The starting design was an antibody Fv, modelled with loops from both VH and VL resting on strands and loops of its target, a DUF2185 domain-containing protein from Cyanobacteriota. None of these binders was made or tested; all structures and binding effects are predictions.

Target: MVEAHAEDNAVQQVEVKPETRNHKGSFIVEATYQLVDIDRNGWALICLDEYTCHYVDPDDLNLG

Starting design: VH: EVQLVQSGAEVKKPGASVKVSCKASGYTSKYVFIHWVRQAPGQGLEWIGGINLYSGKTFYRRKFQGRVTMTADTSTSTVYMELSSLRSEDTAVYYCARSSMPDPQFDYWGQGTLVTVSS VL: DVQVTQSPSSLSASVGDRVTITCRSSESLLNQFGTNRLSWYLHKPGKAPQLLIYEASNRASGVPDRFSGSGSGTDFTLTISSLQPEDFATYYCQQSLNPLHTFGQGTKVEIK

The predicted pose of the binder on its target:
Amino acid sequence: MVEAHAEDNAVQQVEVKPETRNHKGSFIVEATYQLVDIDRNGWALICLDEYTCHYVDPDDLNLG
Amino acid sequence: EVQLVQSGAEVKKPGASVKVSCKASGYTSKYVFIHWVRQAPGQGLEWIGGINLYSGKTFYRRKFQGRVTMTADTSTSTVYMELSSLRSEDTAVYYCARSSMPDPQFDYWGQGTLVTVSS
Amino acid sequence: DVQVTQSPSSLSASVGDRVTITCRSSESLLNQFGTNRLSWYLHKPGKAPQLLIYEASNRASGVPDRFSGSGSGTDFTLTISSLQPEDFATYYCQQSLNPLHTFGQGTKVEIK
Repeated sequence: MVEAHAEDNAVQQVEVKPETRNHKGSFIVEATYQLVDIDRNGWALICLDEYTCHYVDPDDLNLG
Repeated sequence: EVQLVQSGAEVKKPGASVKVSCKASGYTSKYVFIHWVRQAPGQGLEWIGGINLYSGKTFYRRKFQGRVTMTADTSTSTVYMELSSLRSEDTAVYYCARSSMPDPQFDYWGQGTLVTVSS
Repeated sequence: DVQVTQSPSSLSASVGDRVTITCRSSESLLNQFGTNRLSWYLHKPGKAPQLLIYEASNRASGVPDRFSGSGSGTDFTLTISSLQPEDFATYYCQQSLNPLHTFGQGTKVEIK
């Protein structure tokens, strides 16, 4: 297996299923997010950028 | 419970620097920001800047750009704010506060650190 | 920079009064997810500020139900339905639409 350049493999990207709600029950935009972590309580932390993040049910993620 | 404990009061001369610490304890996630807010005598609350503890990225109010540096030591769960080239107008109580990456409200605050700048 | 402006700057009131404080933002605080990025804080001299309301209308944990927030977009209101002795303080709104946060000038609520 040939290792890719570091800039090509920085962070896992995920998409959310239609009508995904965050941990507060609000709908979130269908977009490609950075998957930051899946915590021990089972919530996935996903972010569009440094300041735009959601906790969502991991079952609502399309991992590609 | 989350607690933010700040370092003690400081007395400084104009032109000096001050470095205030903010130590987090309890169930503190690394997916948070630590912010610094000050209140000068007779004035309101003024946001200075913040640091994302996950990415290390800093955000500073333009007024403080070039005079403020925020750093974190994750091994001790401590954030530092250093303010340089102090003036008498920098006399204030300095607070640290926390927000999460999804939820930007400041839900936990430190007790405050009085910094006095006088000749 | 997003500016937020409070009104009034101060007010005098008696225990039991209804108190209303307004906060106006220079641009809409409603983000792309339908959330108003506006919070309210209470601050007493010698104490740390305390979060009262987040997302315009949600009470923080432990905040009495006499505190309520309303509004959307650019105009927001904090209401104290029946003022108590412990409510004499300075109140601040705060925008959090982006990482460069801004506080209002504050509203001092004083005993009449």

Numbering runs sequentially along each chain, and residues without a VH or VL label belong to the target. VH Tyr31 and VH Tyr54 lay against Val36, while VH Met101 and VH Pro102 covered Cys53. VH Asn52 and VH Ser55 hydrogen-bonded to Glu50, and both chains gathered around Tyr51. VL Phe33 rested on Ile28, Val29, Thr52 and His54, and VH Asp103 and VL Glu55 paired with Lys24. In each round, a script mutated the best design so far, called the parent.

Round 1 changed VH methionine 101 to leucine and VH proline 104 to tyrosine. The methionine had rested on Cys53, and the proline had just grazed Tyr51. The pair was expected to weaken the complex greatly, and the parent was kept. No reliable pose emerged. A branched side chain or a bulky ring may have disturbed the third VH loop, but their effects could not be separated.

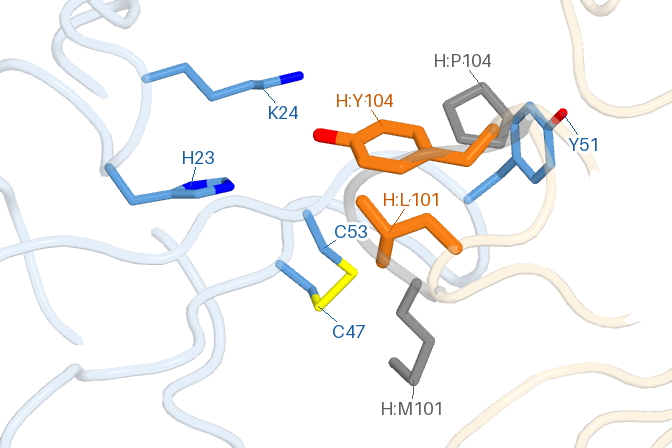
VH methionine 101 to leucine and VH proline 104 to tyrosine, overlaid on the parent's pose near Tyr51 and Cys53, with old side chains gray, new ones orange and target residues blue. Only one of the repeated predictions is pictured each time, with dashes for its possible hydrogen bonds; the text goes by what most predictions agree on, which may be fewer bonds.

Round 2 changed VH tyrosine 31 to asparagine. The tyrosine had lain across Val36, Asp37 and Leu45 and hydrogen-bonded to Asp37. Built from the parent, this variant was predicted to be much the weaker binder and was dropped. Its placement was uncertain, but asparagine, although able to form hydrogen bonds, probably lacked the reach and broad nonpolar face needed to cover this patch.

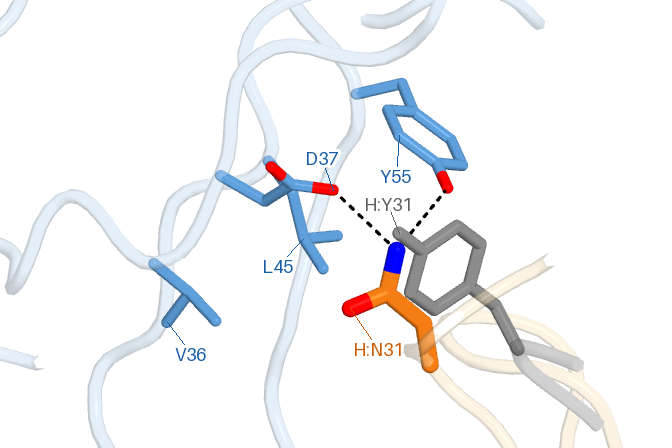
VH tyrosine 31 to asparagine, beside target Val36, Asp37 and Leu45.

Round 3 changed VH aspartate 103, which had formed a salt bridge with Lys24, to methionine. Introducing this mutation sharply lowered the predicted affinity, so the aspartate stayed. The new contacts could not be established. Methionine carries no charge, and losing the ion pair was the likely cost.

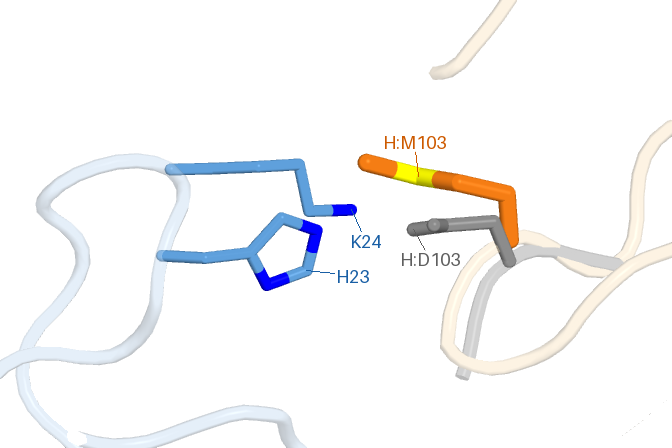
VH aspartate 103 to methionine, overlaid on the parent's pose near target His23 and Lys24.

Round 4 combined VH phenylalanine 33 to leucine with VH methionine 101 to leucine. The old residues had touched Tyr51 and Cys53, respectively. The variant's computed affinity was lower than the parent's, and neither mutation was kept. No dependable structure showed why. Both variants carrying VH Leu101 had now lost ground, hinting that the flexible, unbranched methionine fitted better, although the leucine had not been tried alone.

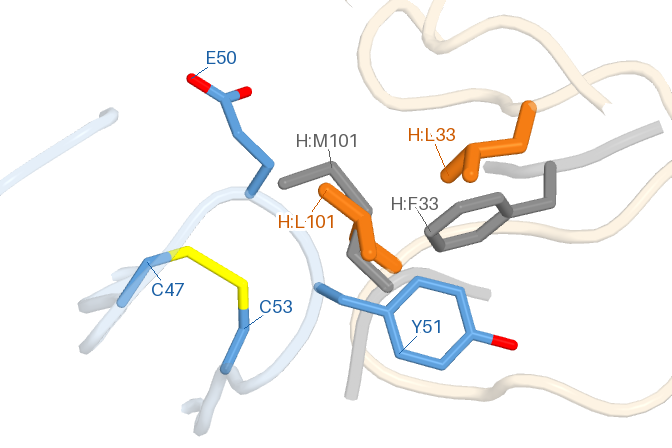
VH phenylalanine 33 to leucine and VH methionine 101 to leucine, near target Glu50, Tyr51 and Cys53.

Round 5 changed VH aspartate 103 to glutamate and VL proline 99 to leucine. The aspartate had paired with Lys24, and the proline had leaned on Tyr51. Following these mutations, the binder was predicted to hold the target less tightly, and the parent stood. The pose was unresolved. Glutamate keeps the charge but extends it by one carbon, which may have spoiled the salt bridge's geometry; the leucine could equally have been responsible.

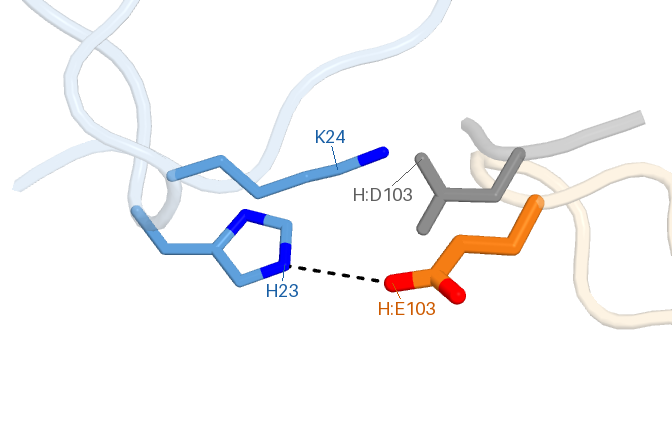
VH aspartate 103 to glutamate, beside target His23 and Lys24.

Round 6 changed VH proline 104, which had only brushed Tyr51, to alanine. This was expected to weaken the complex severely, so the proline remained. The variant could not be placed reliably, and so faint a contact did not explain the loss. Proline restricts the backbone, and it may have held the loop in a shape that presented its neighbors to the target.

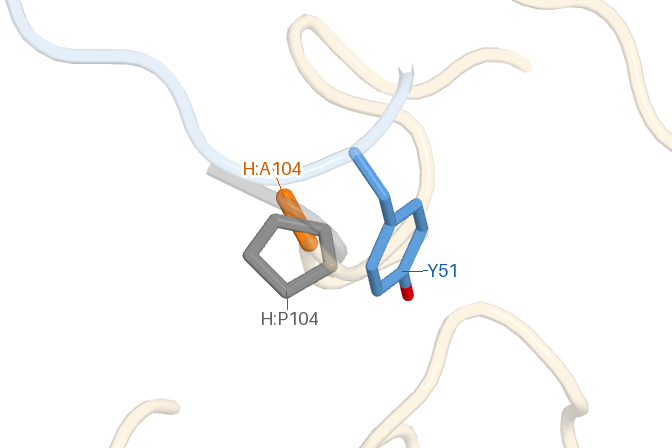
VH proline 104 to alanine, overlaid on the parent's pose near target Tyr51.

Round 7 changed VH proline 102 to arginine and VL proline 99 to tyrosine. The first proline had sat against Leu45, Cys53 and Tyr55, the second against Tyr51. The resulting variant was modelled as a weaker binder than the parent and was set aside. Its contacts were uncertain. A long, charged arginine plausibly suited that largely nonpolar patch poorly, though the tyrosine may also have crowded Tyr51.

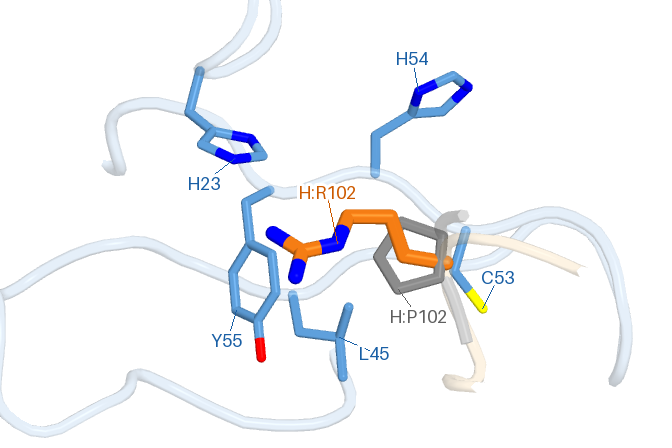
VH proline 102 to arginine, near target Leu45, Cys53 and Tyr55.

Round 8 changed VH aspartate 103, the partner of Lys24, to leucine. Introducing leucine greatly reduced the computed affinity, and the parent was retained. No trustworthy pose was found. Leucine branches much as aspartate does but is uncharged, so this result, together with the methionine result, suggested that the negative charge mattered here.

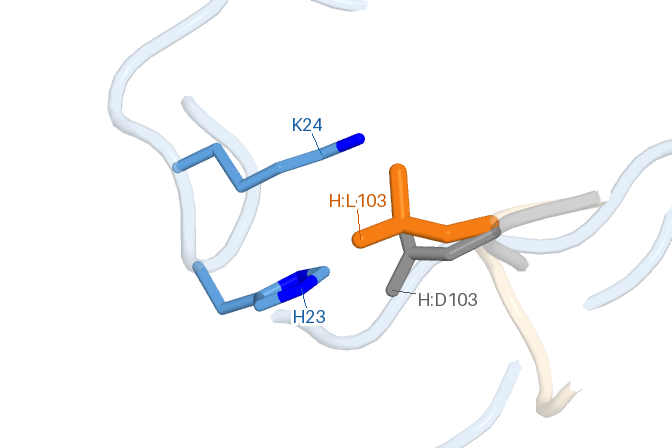
VH aspartate 103 to leucine, overlaid on the parent's pose near target His23 and Lys24.

Round 9 changed VL glutamate 55 to alanine. The glutamate had lain against Lys24 and formed its own salt bridge to it. Relative to the parent, predicted affinity was far lower, and the mutation was discarded. The binding arrangement was unclear, but alanine lacks both the reach and the charge. Apparently VH Asp103 alone was not enough to secure Lys24.

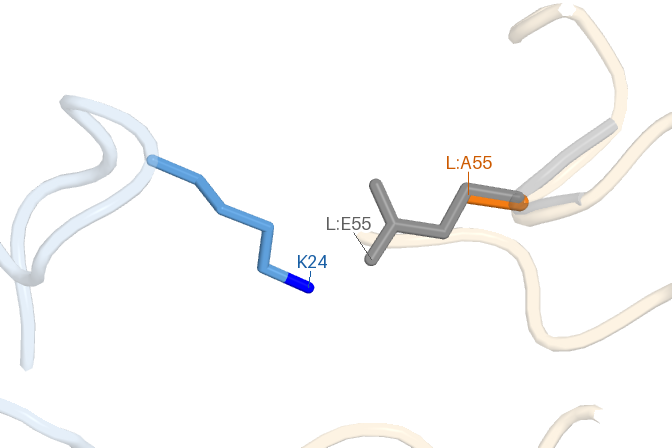
VL glutamate 55 to alanine, overlaid on the parent's pose beside target Lys24.

Round 10 changed VH phenylalanine 33 to isoleucine and VH proline 102 to threonine. The phenylalanine had contacted Tyr51, and the proline Leu45, Cys53 and Tyr55. Following these mutations, the binder was predicted to bind more tightly, and it became the parent.

VH Thr102 now lay along Cys53, His54 and Tyr55, while VH Ile33 only skimmed Glu50 and Tyr51. VH Met101 gained a backbone-to-backbone hydrogen bond with Cys53, VH Phe59 met Tyr51, and VL Phe33 reached Leu48. Hydrogen bonds to Tyr51 from VL Asn98 and VL His101 were lost. Threonine favors an extended backbone and may have let the loop pair with the target's strand, but neither mutation could be credited alone.

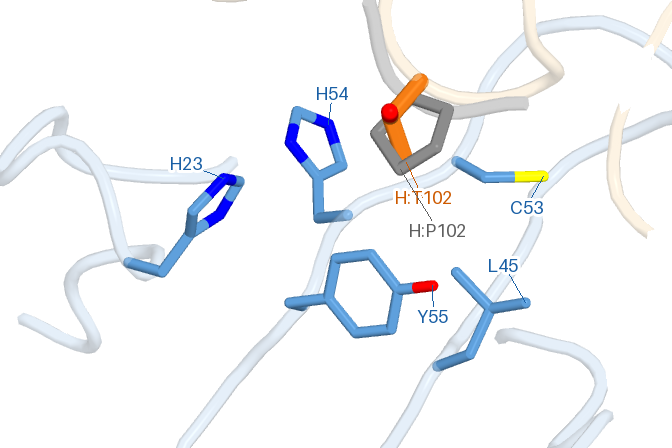
VH proline 102 to threonine, near target Leu45, Cys53, His54 and Tyr55.

Round 11 changed VL proline 99, still resting on Tyr51, to serine. This was expected to leave the strength of the complex about unchanged, and the parent was kept. The serine also lay against Tyr51, suggesting that a small side chain could supply this contact without proline's ring.

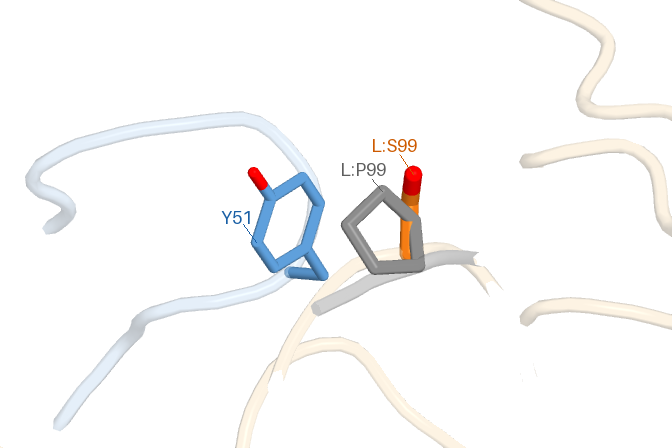
VL proline 99 to serine, beside target Tyr51.

Round 12 changed VH threonine 102 to arginine and VL proline 99 to tyrosine. The threonine had touched Cys53, His54 and Tyr55, and the proline Tyr51. Built from the parent, the variant was by prediction a far weaker binder and was not carried forward. It had no convincing pose. As in round 7, two compact residues had become large ones, and either might have obstructed close approach to the target.

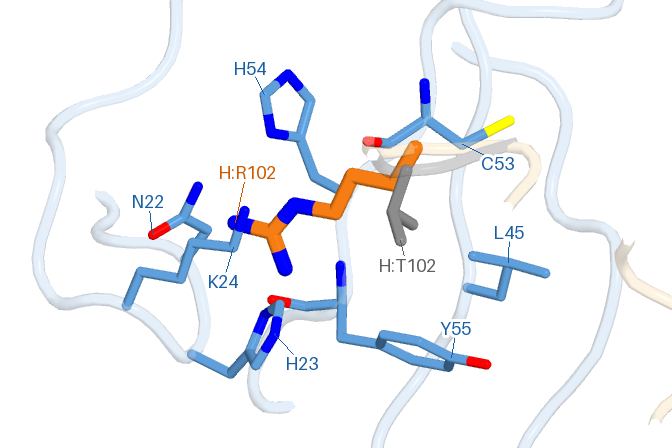
VH threonine 102 to arginine, overlaid on the parent's pose near target Lys24, Cys53, His54 and Tyr55.

Round 13 changed VH methionine 101 to phenylalanine and VH threonine 102 to phenylalanine. The methionine had touched Glu50 and Cys53, with a backbone hydrogen bond to the latter, and the threonine had followed the strand from Cys53 to Tyr55. Introducing both rings lowered the modelled affinity steeply, and the parent stayed. The contacts could not be assigned, but the added bulk may have pushed the two backbones apart.

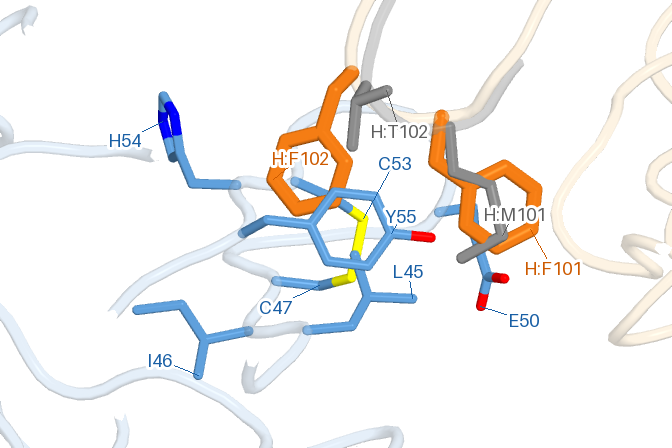
VH methionine 101 and VH threonine 102, each to phenylalanine, overlaid on the parent's pose near target Glu50, Cys53 and Tyr55.

Round 14 changed VH phenylalanine 59, which had rested against Tyr51, to isoleucine. The variant's predicted affinity was higher than the parent's, and it became the new parent. VH Ile59 kept the Tyr51 contact, VH Ile33 settled onto Tyr51 too, and VH Asn52 closed against Glu50 as VH Lys57 left it. The smaller hydrophobic side chain probably allowed this target loop to seat more snugly.

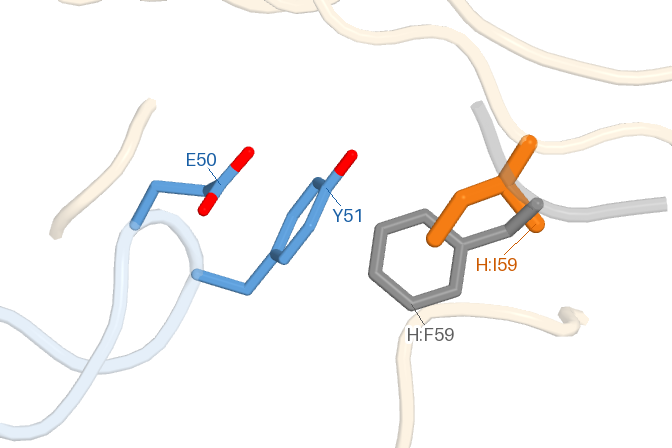
VH phenylalanine 59 to isoleucine, beside target Glu50 and Tyr51.

Round 15 changed VL asparagine 31 to aspartate and VL proline 99 to serine. The asparagine had made no lasting target contact, while the proline had touched Tyr51. Following these mutations, the binder was expected to bind more tightly, and both passed into the parent.

VL Ser99 maintained the Tyr51 contact and VH Lys57 gained one, whereas VL Asp31 found no consistent partner. Serine alone had been neutral in round 11, but in a different parent. The gain could therefore have come from the aspartate, the serine in its new setting, or both; the contacts did not settle it.

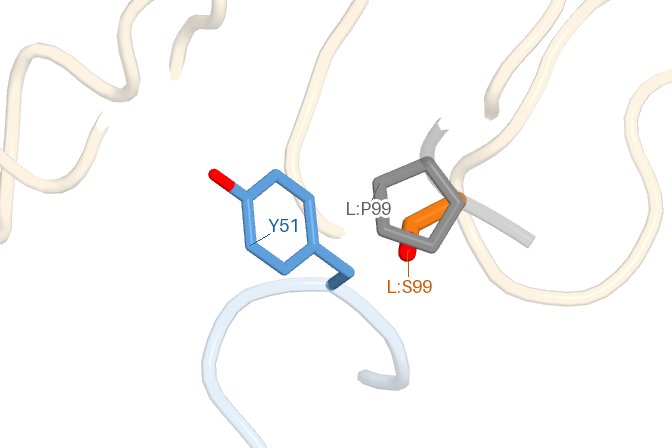
VL proline 99 to serine, shown with target Tyr51.

Round 16 changed VH threonine 102 to arginine and VL serine 99 to methionine. The threonine had lined Cys53, His54 and Tyr55, and the serine had adjoined Tyr51. The pair was expected to weaken the complex greatly and was rejected. No credible pose was obtained. Every variant with VH Arg102 had fared poorly, consistent with excess size or unsuitable charge, but each also carried a larger residue at VL position 99.

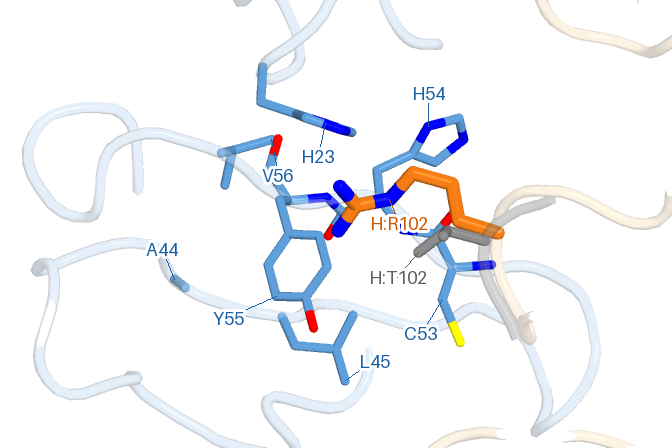
VH threonine 102 to arginine, overlaid on the parent's pose near target Leu45, Cys53, His54 and Tyr55.

The best design overall came from round 15 and carried VH Ile33, VH Ile59, VH Thr102, VL Asp31 and VL Ser99. Its interface was modelled with confidence, and it was predicted to bind far better than the starting design.

Final design: VH: EVQLVQSGAEVKKPGASVKVSCKASGYTSKYVIIHWVRQAPGQGLEWIGGINLYSGKTIYRRKFQGRVTMTADTSTSTVYMELSSLRSEDTAVYYCARSSMTDPQFDYWGQGTLVTVSS VL: DVQVTQSPSSLSASVGDRVTITCRSSESLLDQFGTNRLSWYLHKPGKAPQLLIYEASNRASGVPDRFSGSGSGTDFTLTISSLQPEDFATYYCQQSLNSLHTFGQGTKVEIK

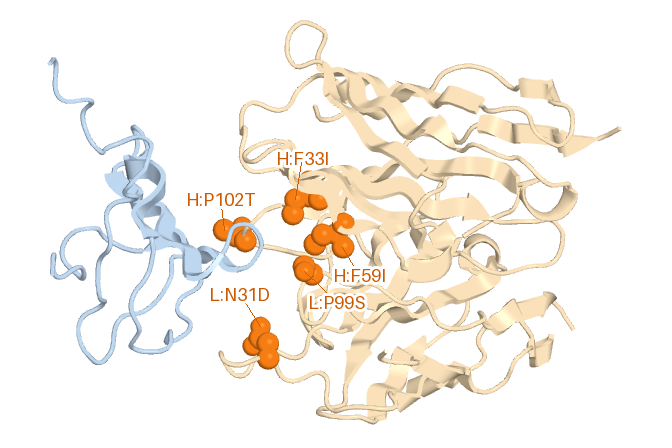
The final complex, with the target pale blue, the binder pale orange and side chains that differ from the start as orange spheres.

For this target, the predictions favored acidic partners for Lys24 from both VH Asp103 and VL Glu55, and a hydrogen-bonding aromatic residue, VH Tyr31, over Val36, Asp37 and Leu45. Along Cys53 to Tyr55, they favored flexible VH Met101 with its backbone hydrogen bond and compact VH Thr102, probably supported by rigid VH Pro104. Around Tyr51, the preferred combination was medium-sized hydrophobic residues at VH positions 33 and 59 with a small residue at VL position 99. VL Phe33 also covered a broad patch, although it was never varied. The predictions argued against neutralizing either partner of Lys24, shrinking VH Tyr31 or replacing VH Pro104. Less certainly, because the evidence came from paired mutations, they also disfavored leucine or phenylalanine at VH position 101 and bulky side chains at VH position 102 and VL position 99.